Side-chain substitutions in a minibinder against tomato STIG1

The target was the protein STIG1 of Solanum lycopersicum: SVTNHTYSTTNSYTNVALSARKVVFPPPRQLGKDNSDDDDLICKTCKRLSEHRTCCFNYFCVDLFTNRFNCGSCGLVCIVGTRCCGGICVDIKKDNGNCGKCNNVCSPGQNCSFGLCVSA

The starting design was a helical minibinder of 79 residues: MSKEKRKEIKRKARAYMESLREAYKATEDEEVKESIKWFYEQASYLYKRAKSEKIFKLLEYILRLTEFFLKQNGFPLKQ

Co-folded model of the target and the binder:
Amino acid sequence: SVTNHTYSTTNSYTNVALSARKVVFPPPRQLGKDNSDDDDLICKTCKRLSEHRTCCFNYFCVDLFTNRFNCGSCGLVCIVGTRCCGGICVDIKKDNGNCGKCNNVCSPGQNCSFGLCVSA
Amino acid sequence: MSKEKRKEIKRKARAYMESLREAYKATEDEEVKESIKWFYEQASYLYKRAKSEKIFKLLEYILRLTEFFLKQNGFPLKQ
């Protein structure tokens, strides 16, 4: 049923094919294309604003590099504790290249701990 | 999609938008606040435009994602 199975373990084999930092939310079934001229306009203009914007599910114009609910691909949701940096869900509390925020690179000799670069 | 189902989707949208407003007040995490704003904007926009079956299905999708987000972050979810 569409109402009760958004993130069950039975659906997790797609999650296992992806990293532990993300989960896939399947698009709505049977999305019609008729009677939605608004969808057409939104999607036709979507890339004019940014190269990284794409039209997900023929409706949502999102930036795949920064949108944590469509990170790198439509419907790829970064789990809590991670952030979408350049289209990749990263753990900002541990990732030395994205410590505390995207693109915050710890200096040599430091490691990211709890989102802060600290001397090892 | 029946009229009764459409009414239930709209009721749930109003309840979830209220839950999002409460979550916004309850957190100081800017990243979580940005996520709450995104969900509220999507739900609000679709709610206002919900006439066709396609828009109702998109609203249902956003509500499912909102529910997942609120539960994952430990926020109350109004029914």

The site combined strands and loops of the target, including the aromatic residues F25, F57, Y59, F60 and F69, the prolines P26 to P28, and the arginines R29, R68 and R83. The binder met it mainly with helices 2 and 3. Every structure described here, like every gain or loss, was estimated by computation and not measured. Residues belong to the binder unless assigned to the target.

1. The first variant was E31→G + R49→K + K57→N + F69→L. In helix 2, E31 and R49 had formed salt bridges with target R83 and D38, respectively; in helix 3, K57 had grazed target P28 to L31, and F69 had rested on target F69. The calculation favored this variant over the start, and all four substitutions were carried forward. Both bridges disappeared and L69 only brushed target F69, but the G31 backbone hydrogen-bonded to target R68, N57 to the backbone of target R29, and R64 to that of target P27. These bonds may have outweighed the losses, although no single substitution could be credited.

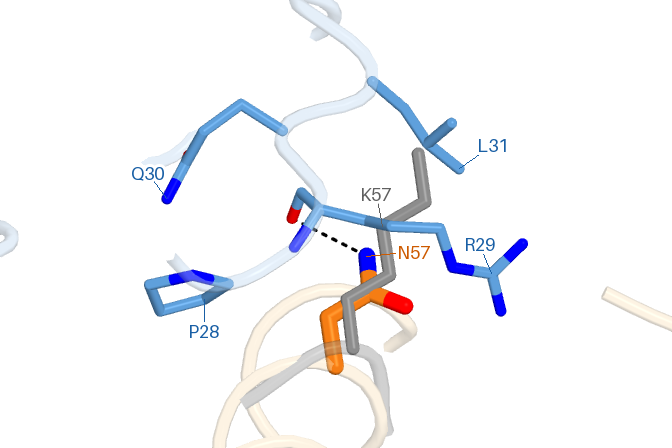
K57→N beside target P28 to L31, with the old side chain gray, the new one orange and target residues blue, as in all close-ups. In every panel, a dashed line is a polar contact in that particular model; only those that persist from model to model count as bonds in the text.

2. Y61→I replaced a helix 3 tyrosine that lay against target F25, P27, P28, F57 and F60. It was strongly disfavored relative to the best design so far, and the binder could not be placed reliably. A flat ring suits a surface of prolines and phenylalanines, which the shorter, branched isoleucine probably could not span.

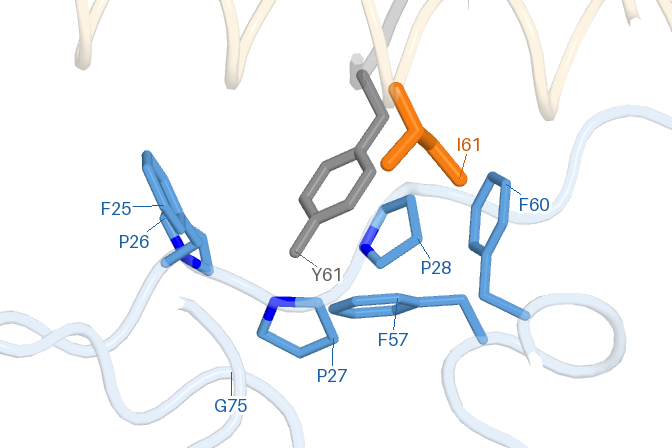
Y61→I among target F25, P26 to P28, F57 and F60.

3. In E30→S + N57→E + I62→V + R64→A, only E30 had lacked a steady partner. N57 had bonded to the backbone of target R29, I62 had touched target F60, and R64 had lain on target F25 while bonding to the backbone of target P26 and P27. The calculation went heavily against the combination and gave no dependable complex. Losing the arginine's hydrogen bonds was one plausible cause among several.

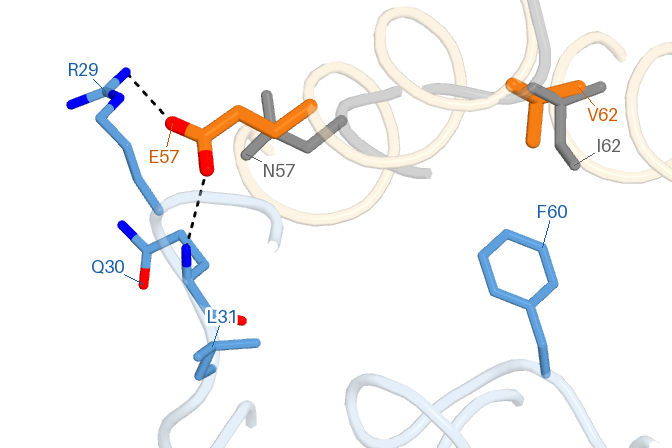
N57→E and I62→V with target R29, Q30, L31 and F60.

4. Next came G31→W + L46→Y + S52→K + E53→W. G31 had bonded to target R68, L46 had sat against target Y59 and F60, and E53 against target L31, while the loop residue S52 had made no lasting contact. This set was strongly disfavored, and its position on the target was uncertain. The added aromatic bulk may have crowded the interface.

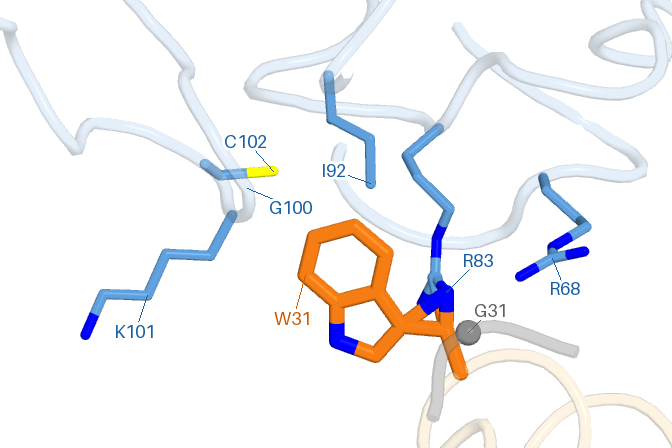
G31→W near target R68, R83, I92 and G100 to C102.

5. W38→F + K49→W + N57→I + E60→N involved both interface helices. W38 had lightly touched target F60, V62, N67 and F69, K49 had no steady partner, and N57 and E60 had held target R29 by a backbone hydrogen bond and a salt bridge. The variant fell far below the best design so far, with no trustworthy arrangement. Replacing both of these partners of target R29 could have contributed.

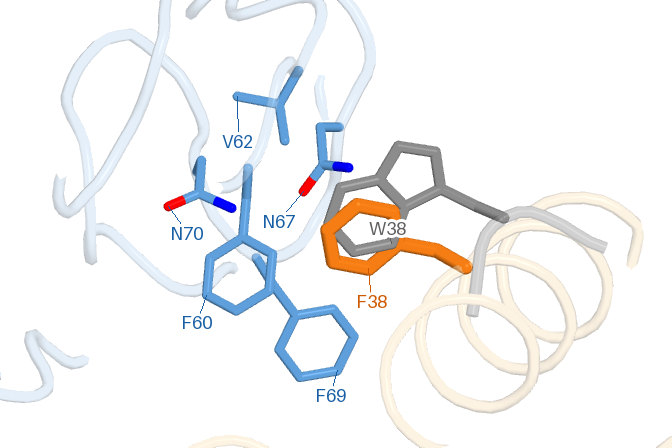
W38→F with target F60, V62, N67, F69 and N70.

6. Before Y45→W + E53→I + K54→T + N57→D, Y45 had contacted target Y59 and E53 target L31, while K54 and N57 had bonded to the backbone of target N58 and R29. The calculation strongly disfavored the change. W45 stayed on target Y59, I53 met target Q30, T54 bonded to target N35, and D57 gained a salt bridge to target R29 and a bond to the backbone of target Q30. However, Y61 left target F25 and R64 lost its bond to target P27, suggesting that the new contacts came at the expense of the fit further along helix 3.

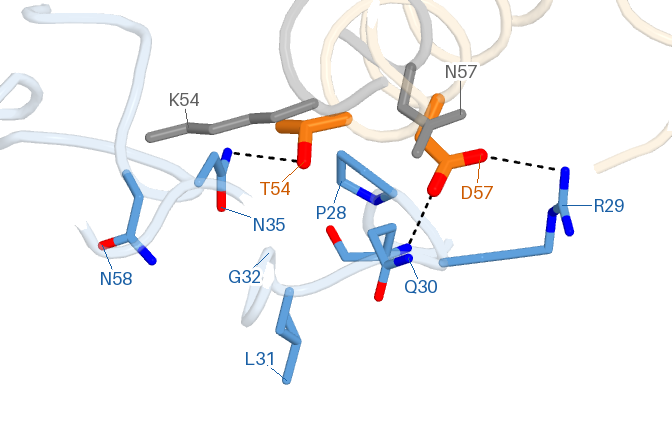
K54→T and N57→D near target P28 to G32, N35 and N58.

7. G31→S + Y61→I + R64→V altered the glycine bonded to target R68 and two residues covering the target's F25 to P28 loop. It too was strongly disfavored, yielding no reliable complex. Y61→I had behaved similarly alone and may have sufficed to explain the result.

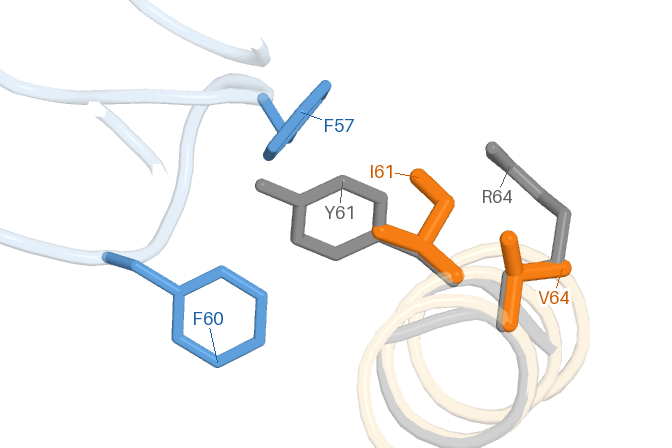
Y61→I and R64→V with target F57 and F60, the earlier binder superimposed on the variant's pose.

8. K5→E + V32→I + E34→D acted at the margins. K5, in helix 1, had stood near the like-charged target R29, V32 had grazed target R68, and E34 had made no steady contact. The variant was slightly favored by the calculation and became the best design so far. E5 formed a salt bridge with target R29, while I32 and D34 behaved like their predecessors and S35 lost a hydrogen bond to target R68. Turning repulsion into attraction was the likeliest benefit, though it was not tested alone.

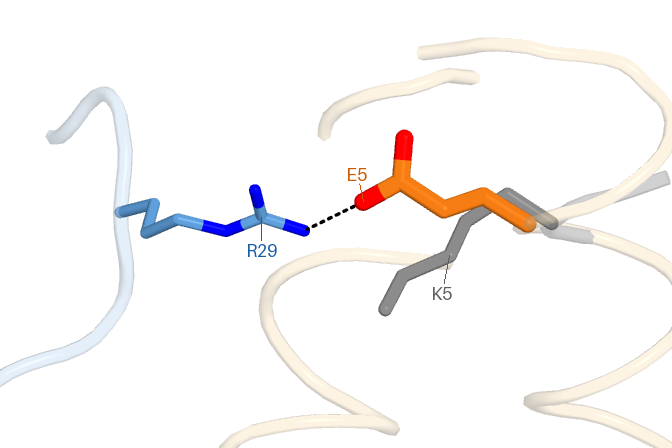
K5→E beside target R29.

9. D29→Q + N57→L + R64→F + Q72→L replaced a loop aspartate bridged to target R83, two residues bonded to the backbone of target P26, P27 and R29, and a glutamine at the edge of target V80. The calculation disfavored it by a wide margin and left the binder's placement in doubt. Leucine and phenylalanine side chains cannot donate hydrogen bonds, so the target loop probably lost its polar anchors.

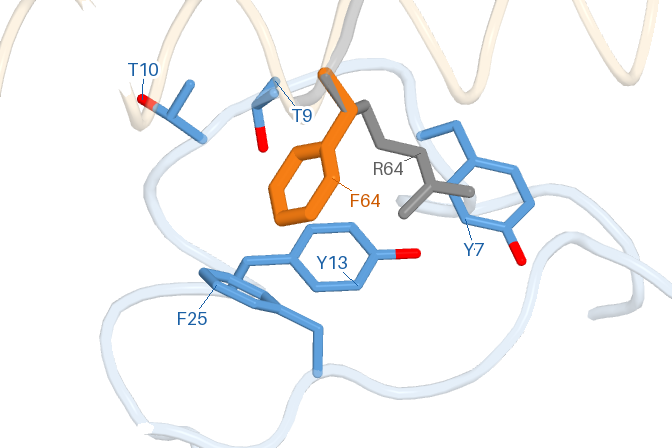
R64→F with target Y7, T9, T10, Y13 and F25, the earlier binder superimposed on the variant's pose.

10. N57→Y + L58→T + R64→K was confined to helix 3, where L58 had rested on target P28, Y59 and F60 and the other two had bonded to the target backbone. The substitutions were strongly disfavored. Y57 lay on target R29 and L31, and K64 on target F25, but neither kept the hydrogen bonds, and T58 no longer reached target P28. Positive charge at position 64 apparently did not ensure the bonds made by arginine's broad guanidinium group.

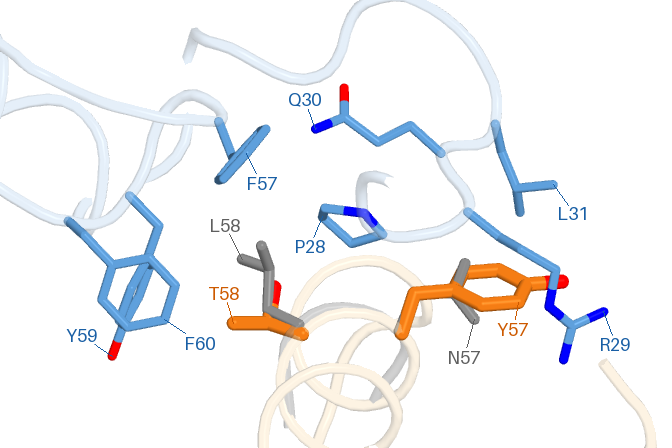
L58→T and N57→Y with target P28 to L31, F57, Y59 and F60.

11. S52→K + N57→F + L58→A changed an unengaged loop serine, the asparagine on target R29 and the leucine on target P28, Y59 and F60. The calculation disfavored this variant. K52 gained a salt bridge to target D39, and F57 covered target R29 to L31 without a hydrogen bond. A58 scarcely reached target Y59 and F60, while Y45, Y61 and F68 lost target Y59, F25 and V77, respectively. The peripheral gains seemed unable to offset looser hydrophobic packing.

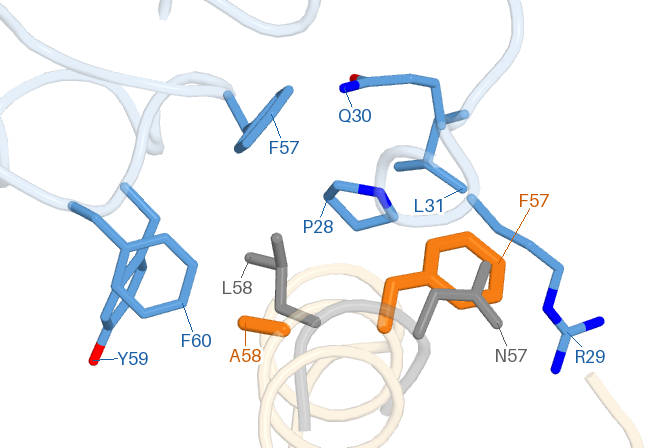
N57→F and L58→A with target P28 to L31, F57, Y59 and F60.

12. Y61→V exchanged only the tyrosine seated among target F25, P27, P28, F57 and F60. Valine was heavily disfavored, and no credible complex emerged. As with isoleucine, hydrophobic character without the ring's reach appeared insufficient.

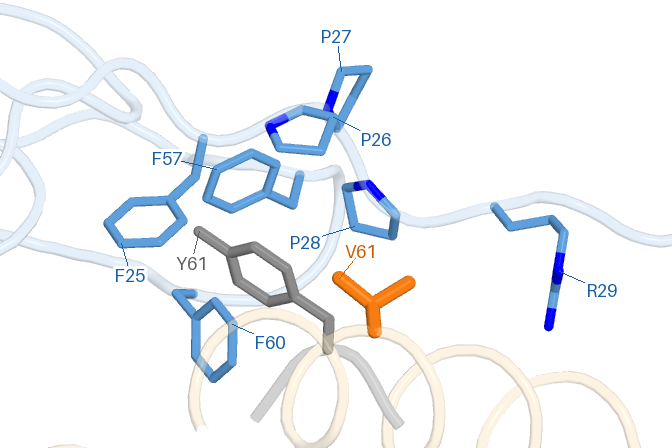
Y61→V among target F25 to R29, F57 and F60.

13. E5→L + K49→N + Y61→F changed that same tyrosine, together with the glutamate bridged to target R29 and a lysine without a steady partner. The calculation strongly disfavored the set. F61 kept target P27, P28, F57 and F60 but lost target F25; L5 only skimmed target R29, and N49 remained free. The missing hydroxyl, the missing salt bridge or both could have been responsible.

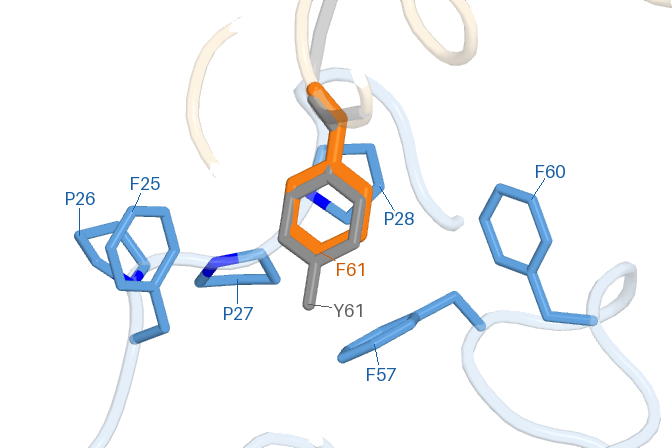
Y61→F among target F25 to P28, F57 and F60.

14. F39→L replaced a helix 2 phenylalanine that leaned on target F69. This single substitution was strongly favored by the calculation and was retained. L39 preserved the contact, while W38 gained packing against target V62 and F69, and S35 against target R68. The smaller side chain probably let its neighbors settle more closely onto the target.

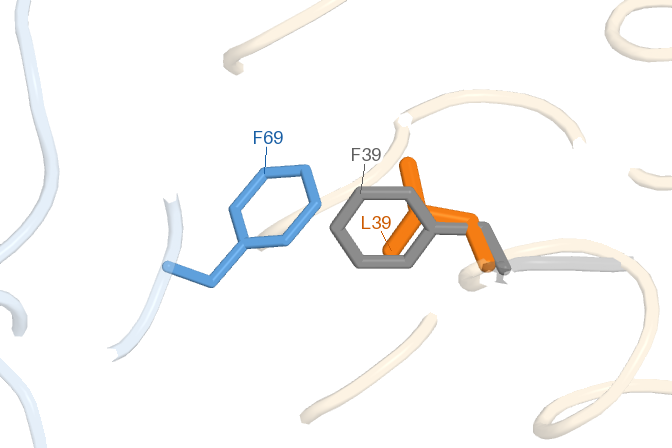
F39→L beside target F69.

15. In M1→Y + D29→Y + S35→D + L39→M, M1 had grazed target R29, D29 had bridged to target R83, S35 had touched target R68 and F69, and L39 had lain on target F69. The variant was disfavored against the best design so far. Y1 and M39 kept similar contacts, D35 added a salt bridge to target R68, and Y29 traded its bridge for contact with target I92 and a bond to the backbone of target G100. W38 lost target F60, but the mixed gains and losses did not clearly explain the result.

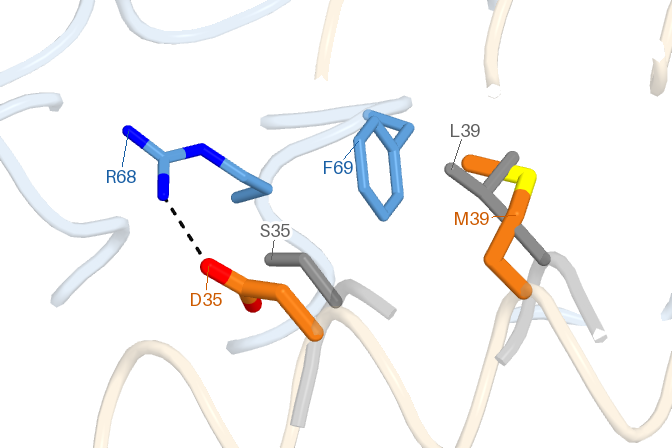
S35→D and L39→M with target R68 and F69.

The best design overall was variant 14, which the calculation strongly favored over the start and whose interface was predicted with confidence. It carried K5→E + E31→G + V32→I + E34→D + F39→L + R49→K + K57→N + F69→L.

Its sequence was: MSKEERKEIKRKARAYMESLREAYKATEDEGIKDSIKWLYEQASYLYKKAKSEKIFNLLEYILRLTEFLLKQNGFPLKQ

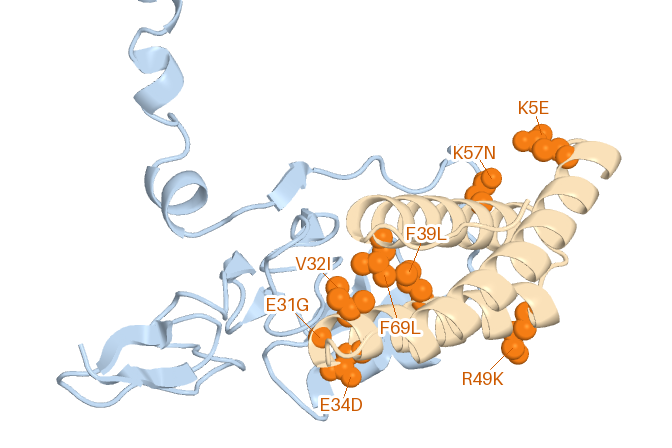
The final complex, with the target pale blue, the binder pale orange and side chains that differ from the start as orange spheres.

Taken together, the predictions favored a close-fitting hydrophobic face edged by polar anchors. On helix 3, tyrosine at 61 and leucine at 58 covered the target's prolines and neighboring aromatic rings, supported by I62, L65, F68 and L69. On helix 2, Y45 and L46 met target Y59, and leucine was preferred to phenylalanine at 39, with W38 beside it on target F69. The favored polar groups were asparagine at 57 and arginine at 64, which bonded to the target backbone, and acidic residues at 5 and 29, opposite target R29 and R83.

Only positions 39 and 61 were varied alone, so the other preferences were less certain. Within that limit, the predictions argued against branched aliphatic residues at 61, smaller side chains at 58, and giving up the hydrogen bonds at 57 and 64, even when new contacts appeared at the rim.